# Nanobody designs against a FixH family protein

A methionine in a loop of the target, a FixH family protein from Bacillaceae, lies among several side chains of the starting nanobody (VHH). All structures and outcomes here are computational predictions, not measurements, with binding judged by a model's score for the interface.

Target sequence: MKKMNRWIPFLIMTIALTACGDREQHAEHKEKKEVSTEMLEVQLHGPDTLVKSETGHFEAVVIQGDEKVEDAEEVEFEIWLEGAKETSINLEAENEGNGVYSVKHSFEQEGEYIVQSHVTARDMHTMPTKKVIVSNE

Starting nanobody: QVQLQESGGGLVQAGGSLRLSCAGSGRFYEAEYMAWFRQAPGKEREFVSSINLDGTQLVYRDSVKGRFTIARDNAANAVYLQMNSLKPEDTAVYYCAATFGSNRIYYWGQGTQVTVSS

In silico complex, binder last:
Amino acid sequence: MKKMNRWIPFLIMTIALTACGDREQHAEHKEKKEVSTEMLEVQLHGPDTLVKSETGHFEAVVIQGDEKVEDAEEVEFEIWLEGAKETSINLEAENEGNGVYSVKHSFEQEGEYIVQSHVTARDMHTMPTKKVIVSNE
Amino acid sequence: QVQLQESGGGLVQAGGSLRLSCAGSGRFYEAEYMAWFRQAPGKEREFVSSINLDGTQLVYRDSVKGRFTIARDNAANAVYLQMNSLKPEDTAVYYCAATFGSNRIYYWGQGTQVTVSS
Repeated sequence: MKKMNRWIPFLIMTIALTACGDREQHAEHKEKKEVSTEMLEVQLHGPDTLVKSETGHFEAVVIQGDEKVEDAEEVEFEIWLEGAKETSINLEAENEGNGVYSVKHSFEQEGEYIVQSHVTARDMHTMPTKKVIVSNE
Repeated sequence: QVQLQESGGGLVQAGGSLRLSCAGSGRFYEAEYMAWFRQAPGKEREFVSSINLDGTQLVYRDSVKGRFTIARDNAANAVYLQMNSLKPEDTAVYYCAATFGSNRIYYWGQGTQVTVSS
């Protein structure tokens, strides 16, 4: 018999029980978050190129497993000129339903931009990026 | 055949750092996602962090964001978890995982123990 099984003694860490109340009901909701082992995925969609002053439509599609995540806690788009992150702006996304969160934005200067979605959902956070090339023509 | 093996766990004081490594064999360099999960005593296994194939989408559990960094080296067929500012609640067995395609098949390592003392 080898010296050690893979079994690790469980140290019981009991989550403090809370009676149902306005604030304590939120603690009960947190206990359910442990059920899924599926990863959060964000599909960041939008044009790869735009002409300056043209409105771009950008979408973050938020998925966990096969579920469209309609209750993300935060979806925000950060946009900046590549190499100049201090120029960044932040746009709060509209919840379109079916896991789709969107913004519209027009670029008034040509250049290469980074569009980054900031997604917080299901106690997870992810920040995928895409590039957008804005030209005069 | 696909195998994952974790290493780098151990005992560390609160505020300390550890770097976990996961060595893969076979086609792990092609996995759509590589991930870290953890399981504390008496709790369900929980997601910690993941990284996609080309490194363009990194995901963190909120409680580790800013303290943990996932990295992937496809040439070495490996994934890493740099864990900084460790807290006692980070104590768990850490599992490396990989998945391919949309059918969500997970391949799991055997786990490595991380213990953070107060």

Numbering runs sequentially along each chain, with no antibody scheme. The methionine is target M39, initially contacted by binder Y33, A35, F47, S50, T99 and Y106. Target strands carrying E41–V42 and M124–T126 complete the main site. Substitutions are always in the binder, and each design is made from and compared with the template, the best design so far.

Design 1. With Y to I at position 33 (CDR1), and D to E at 54 and L to M at 58 (CDR2), the design ranks lower. Y33 lies against target M39 and E41, whereas the shorter isoleucine reaches only M39. Position 54 makes no lasting contact, and 58 keeps its backbone hydrogen bond to target T126. The binder shifts and S50 leaves target M39, so lost packing may be the cost.

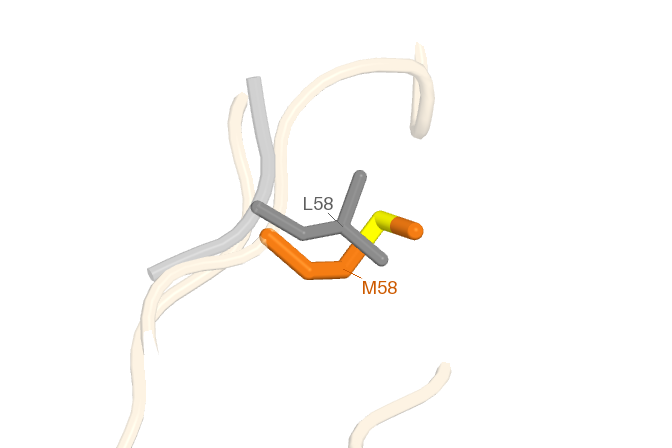
L to M at position 58, with the old side chain gray and the new one orange; target residues, blue in these close-ups, are too distant to be drawn. Each close-up shows one of several predicted models, with close polar atoms joined by dashes; the text goes by what most predictions agree on, which may be fewer bonds.

Design 2. S to A at position 50 and T to L at 56 (CDR2), with R to S at 104 (CDR3), make computed binding go down. A50 only grazes target M39, where serine packed, and 56 stays marginal near target P128. S104 gives up the long arginine's contact with target G65. Binder T99 also leaves M39, suggesting a looser hold on the methionine.

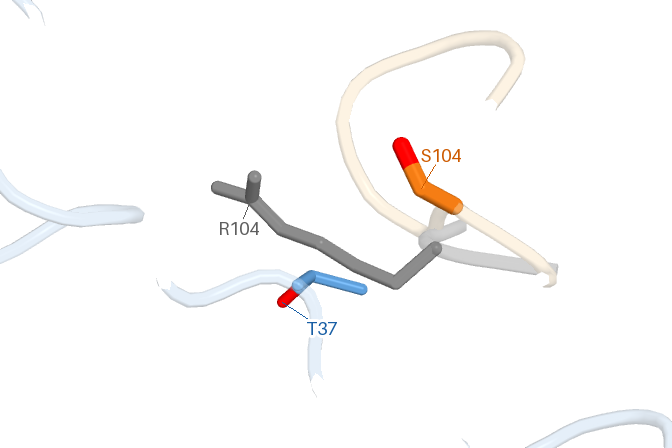
R to S at position 104 near target T37, with the old binder laid onto the new pose.

Design 3. Predicted affinity decreases with Y to F at position 33, T to A at 99 (CDR3) and R to L at 104. In the template, 33 and 99 touch target M39 and 104 touches target G65. All three lose polar groups, but the model cannot place this variant reliably, so the cause stays open.

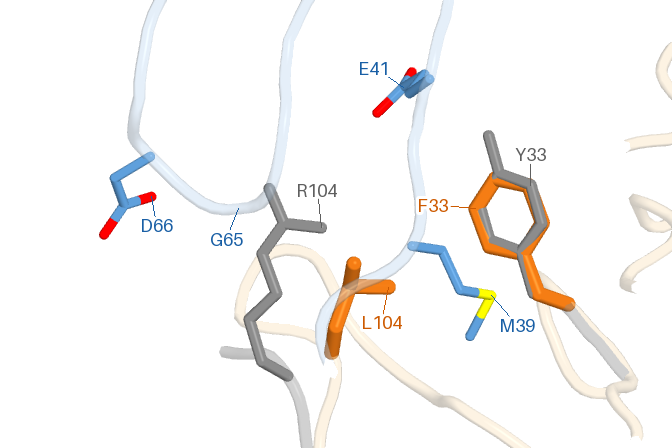
Y to F at position 33 and R to L at 104, laid onto the template's pose, with target M39, E41, G65 and D66.

Design 4. Y to F at position 33, S to E at 50 and L to M at 58 give a design that ranks far lower. No dependable pose emerges. Binder S50 sits against target M39, and a larger, charged glutamate plausibly fits poorly beside that nonpolar side chain.

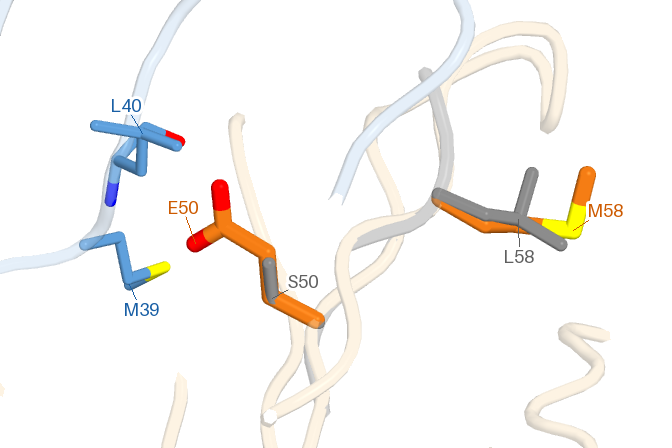
L to M at position 58 and S to E at 50, laid onto the template's pose, with target M39 and L40.

Design 5. Combining Y to S at position 29 (CDR1), Y to E at 33 and R to K at 104 is expected to give a much weaker binder. Its placement is uncertain. Y29 has no lasting contact to lose, and lysine keeps the charge at 104. E33, however, would bring a negative charge near target E41 and might be repelled.

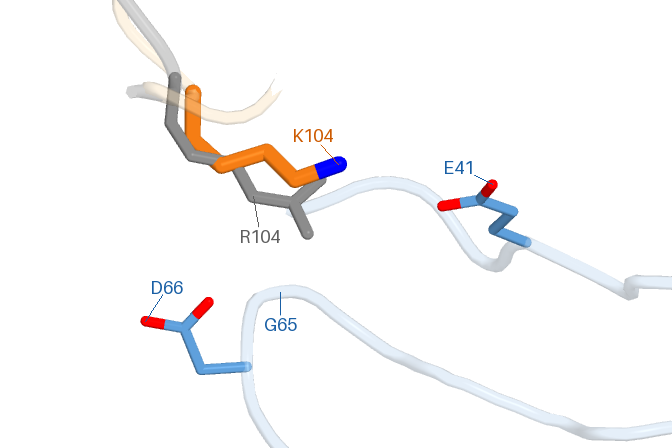
R to K at position 104, with target E41, G65 and D66.

Design 6. The CDR3 substitutions T to M at position 99, R to L at 104 and Y to F at 106 are together inferior by the score. M99 just brushes target M39, and L104 trades packing on target G65 for glancing contact with E34 and V35. Lacking the hydroxyl, F106 loses tyrosine's hydrogen bond to the target T37 backbone and moves from M39 to S36.

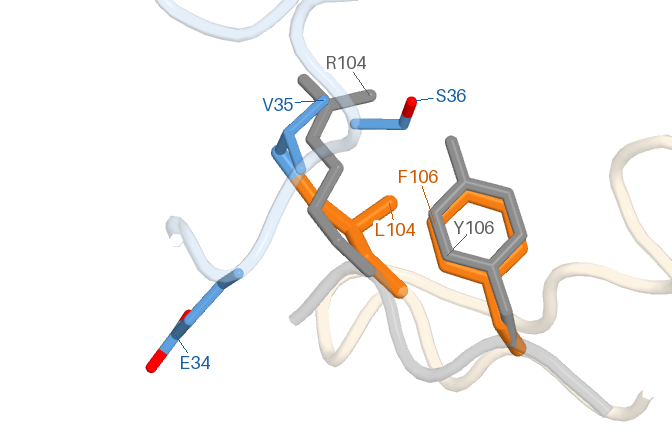
Y to F at position 106 and R to L at 104 near target E34, V35 and S36, with the old binder laid onto the new pose.

Design 7. With Y to Q at position 33, T to N at 56, I to V at 105 (CDR3) and Y to F at 106, predicted affinity increases. Q33 keeps target M39 but releases E41, N56 stays marginal, and V105 gains packing on target T37 while F106 loses its contacts. In the shifted pose, binder N103 forms a backbone hydrogen bond with target M39 and another bond to E41, and framework F37 reaches M39. These gains may outweigh the losses. All four substitutions enter the template.

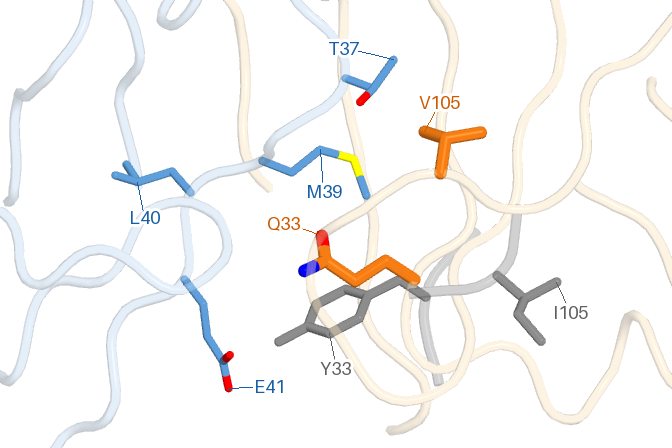
Y to Q at position 33 and I to V at 105, with target T37, M39, L40 and E41.

Design 8. S to G at position 50, L to Q at 58 and G to S at 101 (CDR3) leave computed binding about level. Position 50 skims target M39 either way, 101 stays out of contact, and Q58 retains the backbone bond to target T126. Binder V59 gains M39 while A35 and F37 lose it, perhaps an even trade. The template stays.

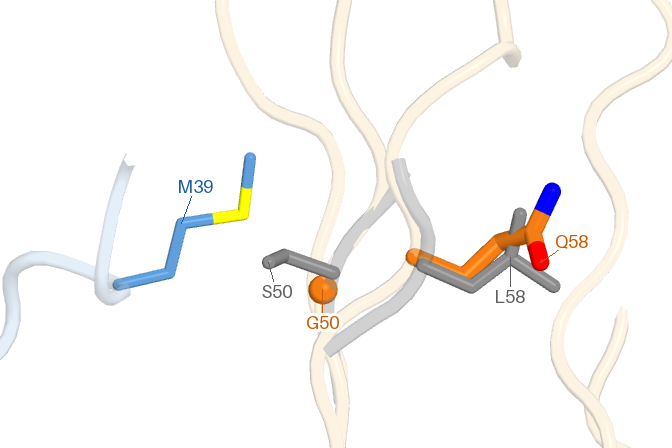
L to Q at position 58 and S to G at 50, with target M39.

Design 9. Computed binding goes down sharply with Q to E at position 33, L to G at 58 and N to D at 103 (CDR3). The pose is unresolved. In this template N103 bonds to target M39, E41 and G65, and aspartate cannot replace its amide as a donor. Both new acids could repel target E41, while glycine may loosen the backbone that meets T126.

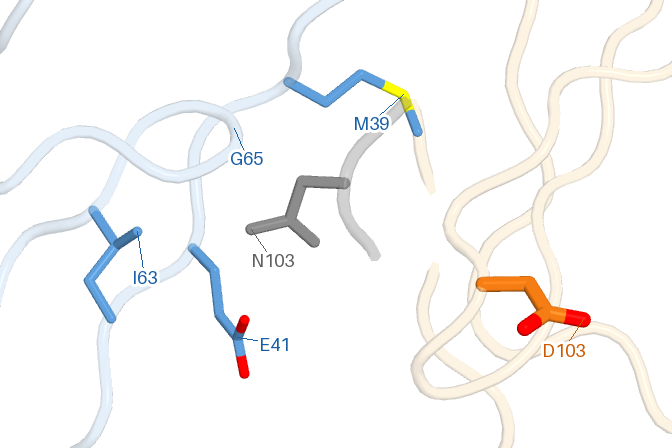
N to D at position 103, laid onto the template's pose, with target M39, E41, I63 and G65.

Design 10. E to L at position 32 (CDR1), S to G at 50 and G to I at 55 (CDR2) make the design superior by the score. Position 32 has no lasting contact before or after. I55 supplies a side chain that packs on target E41, presumably along its nonpolar stem. G50 still only skims target M39, but binder V59 again gains that methionine as A35 and F37 leave it. This becomes the template.

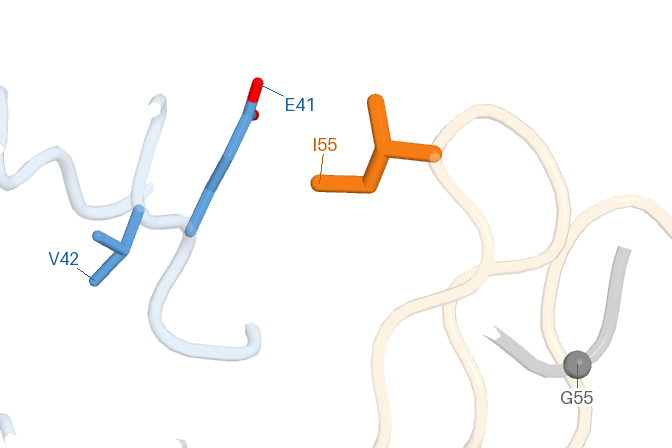
G to I at position 55 near target E41 and V42, with the old binder laid onto the new pose.

Design 11. I to V at position 51, L to F at 58 and V to E at 59 (all CDR2), with R to P at 104, rank far lower. The model settles on no pose. V59 lies against target M39 and M124, a greasy setting likely to disfavor glutamate. Proline may also distort CDR3, where R104 now rests on target E38.

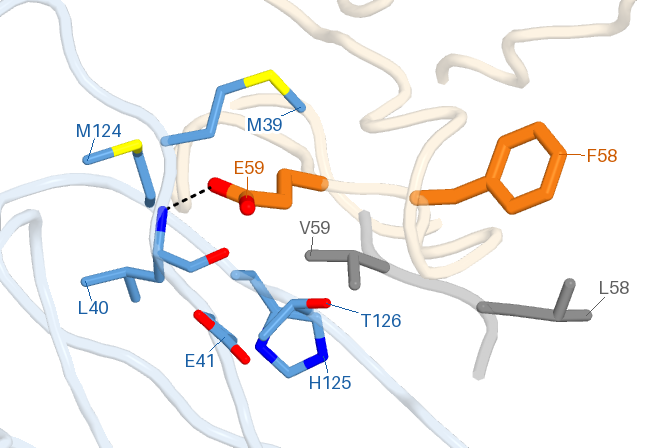
V to E at position 59 and L to F at 58, with target M39, L40, E41, M124, H125 and T126.

Design 12. Predicted affinity decreases steeply with Q to I at position 33, G to S at 50 and I to G at 55. I33 still meets target M39, but G55 has no side chain for target E41, and binder V59 slips from M39 to T126. A new salt bridge between binder R45 and target E34 apparently does not compensate.

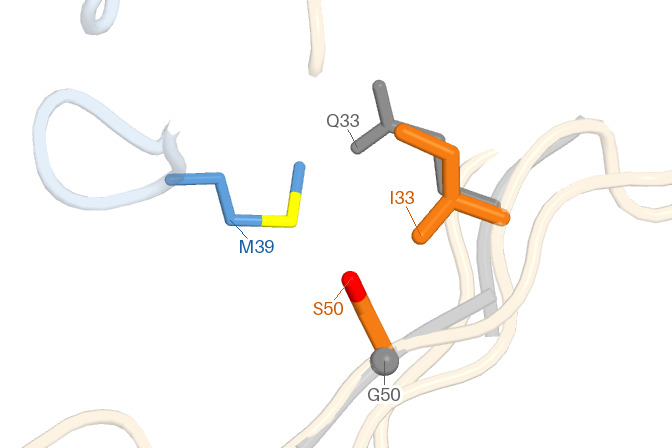
Q to I at position 33 and G to S at 50 near target M39, with the old binder laid onto the new pose.

Design 13. Four CDR2 substitutions, G to S at position 50, N to D at 52, Q to F at 57 and L to D at 58, are predicted to yield a much weaker binder. No trustworthy pose is available. Phenylalanine cannot reproduce the hydrogen bond from the Q57 side chain to the target V42 backbone, and D52 would add negative charge near target E41.

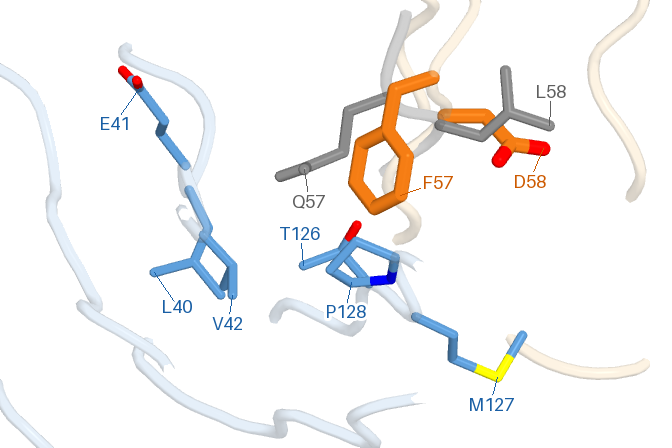
Q to F at position 57 and L to D at 58, laid onto the template's pose, with target L40, E41, V42, T126, M127 and P128.

Design 14. With G to S at position 50, I to T at 51, R to S at 104 and F to S at 106, the design is far inferior by the score. S104 hydrogen-bonds to target E38 in place of arginine's packing, while 51 and 106 lose their faint contacts. Binder V59 again leaves target M39, this time for L40 and T126.

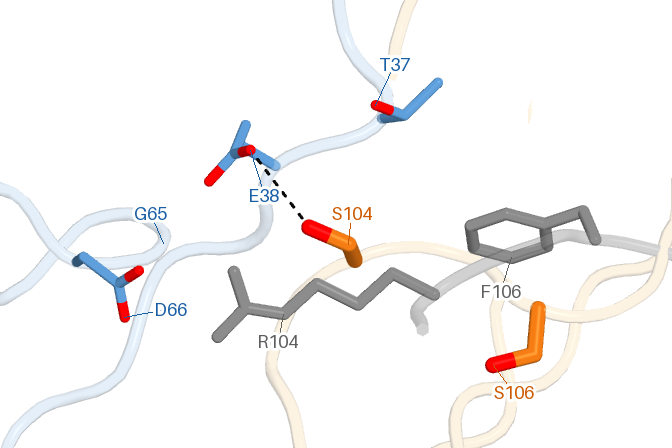
R to S at position 104 and F to S at 106, with target T37, E38, G65 and D66.

Design 15. Q to A at position 33, G to S at 50 and L to Q at 58 send computed binding far down. A33 keeps target M39 and Q58 keeps its backbone bond, yet binder I55 comes off target E41 and V59 off M39. The recurring loss of that valine contact suggests that even serine at 50 hinders this fit.

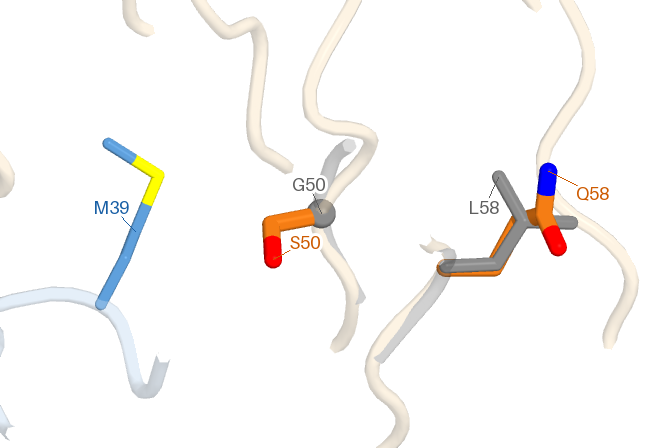
L to Q at position 58 and G to S at 50 near target M39, with the old binder laid onto the new pose.

Design 16. The design with Y to S at position 29, G to S at 50 and I to G at 55 ranks much lower. Position 29 stays out of contact. Packing by 55 on target E41 and by V59 on target M39 disappears, and binder D62 approaches the like-charged target D123. Restoring both starting CDR2 residues seems to undo the fit of design 10.

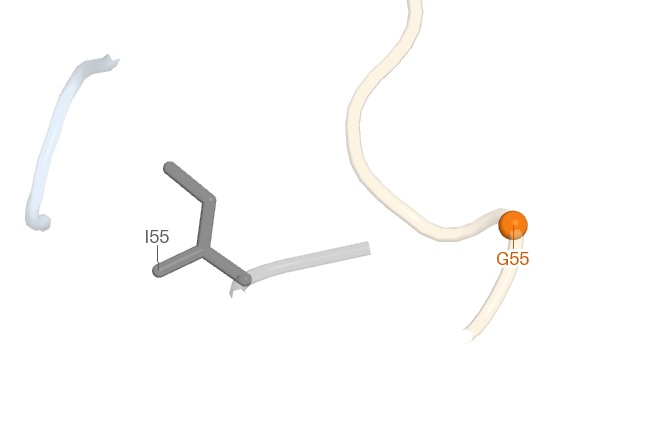
I to G at position 55, with the old binder laid onto the new pose and no target residue close enough to draw.

Design 17. Predicted affinity decreases greatly with I to V at position 55, V to M at 59, R to N at 104 and F to S at 106. V55 keeps target E41, and the longer M59 adds target L40 and T126 to both methionines. N104 leaves target E38 to hydrogen-bond with S36, and S106 loses a faint contact with T37. The contacts do not explain so large a drop.

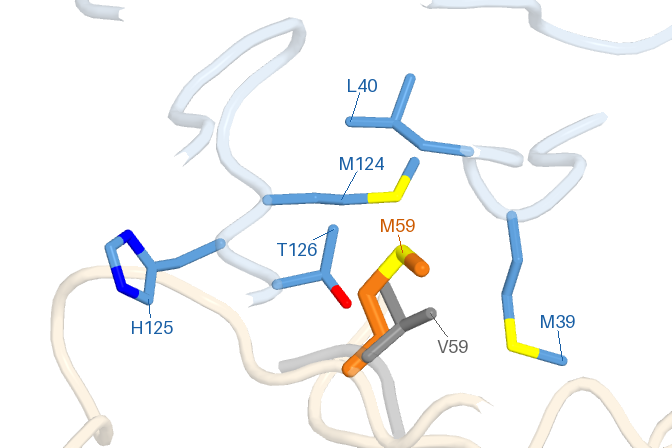
V to M at position 59, with target M39, L40, M124, H125 and T126.

Design 18. G to S at position 101, N to D at 103 and Y to L at 107, all in CDR3, give a design expected to be a stronger binder. None holds a lasting target contact before or after, so the effect may be indirect, through loop shape and the shifted pose. Unlike in design 9, N103 has no steady bonds to lose here. All three substitutions are kept.

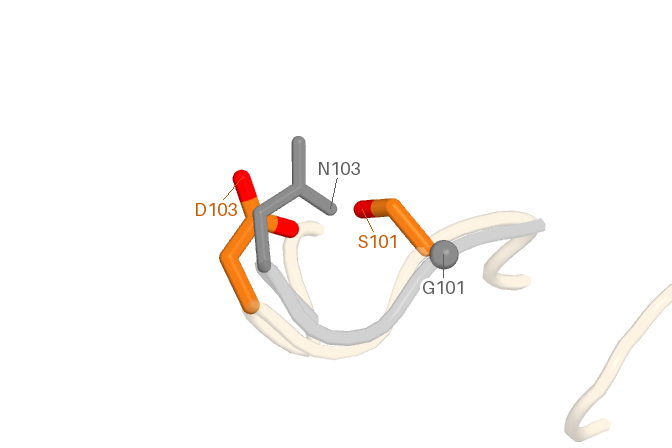
N to D at position 103 and G to S at 101, with no target residue close enough to draw.

Design 18 is the overall best. It combines the substitutions of designs 7, 10 and 18, ranks far higher than the start, and has a confidently predicted interface.

Final nanobody: QVQLQESGGGLVQAGGSLRLSCAGSGRFYEALQMAWFRQAPGKEREFVSGINLDINQLVYRDSVKGRFTIARDNAANAVYLQMNSLKPEDTAVYYCAATFSSDRVFLWGQGTQVTVSS

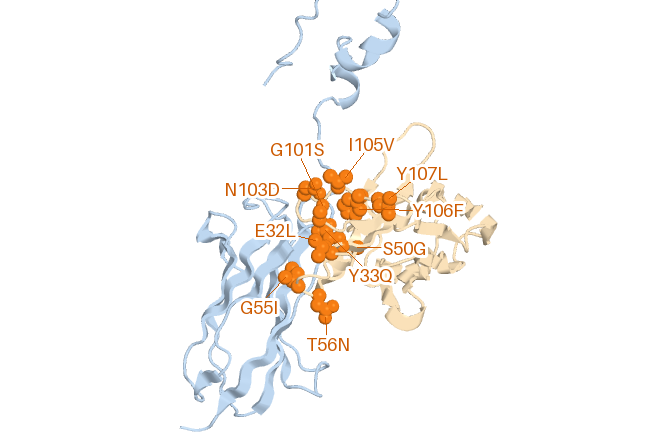
The final complex, with the target pale blue, the binder pale orange and side chains that differ from the start as orange spheres.

Because substitutions always come in groups, the preferences of single positions are inferences. The predictions favor covering target M39 with the neutral Q33 and the nonpolar F47 and V59, the last two also reaching target M124. They favor glycine at binder position 50, possibly for the room it leaves, and isoleucine at 55 against target E41. Binder F37 covers target T37, and the long R104 reaches target E38 and G65.

The favored polar contacts rely heavily on the target's backbone. Binder Q57 uses its amide to bond to that of target V42, while the main chain at binder 58, 60 and 62 bonds to target T126, H125 and D123. Binder K65 adds a bond to H125. The predictions argue against glutamate at binder positions 33, 50 and 59, against returning serine to 50 in this pose, and against replacing Q57 or R104.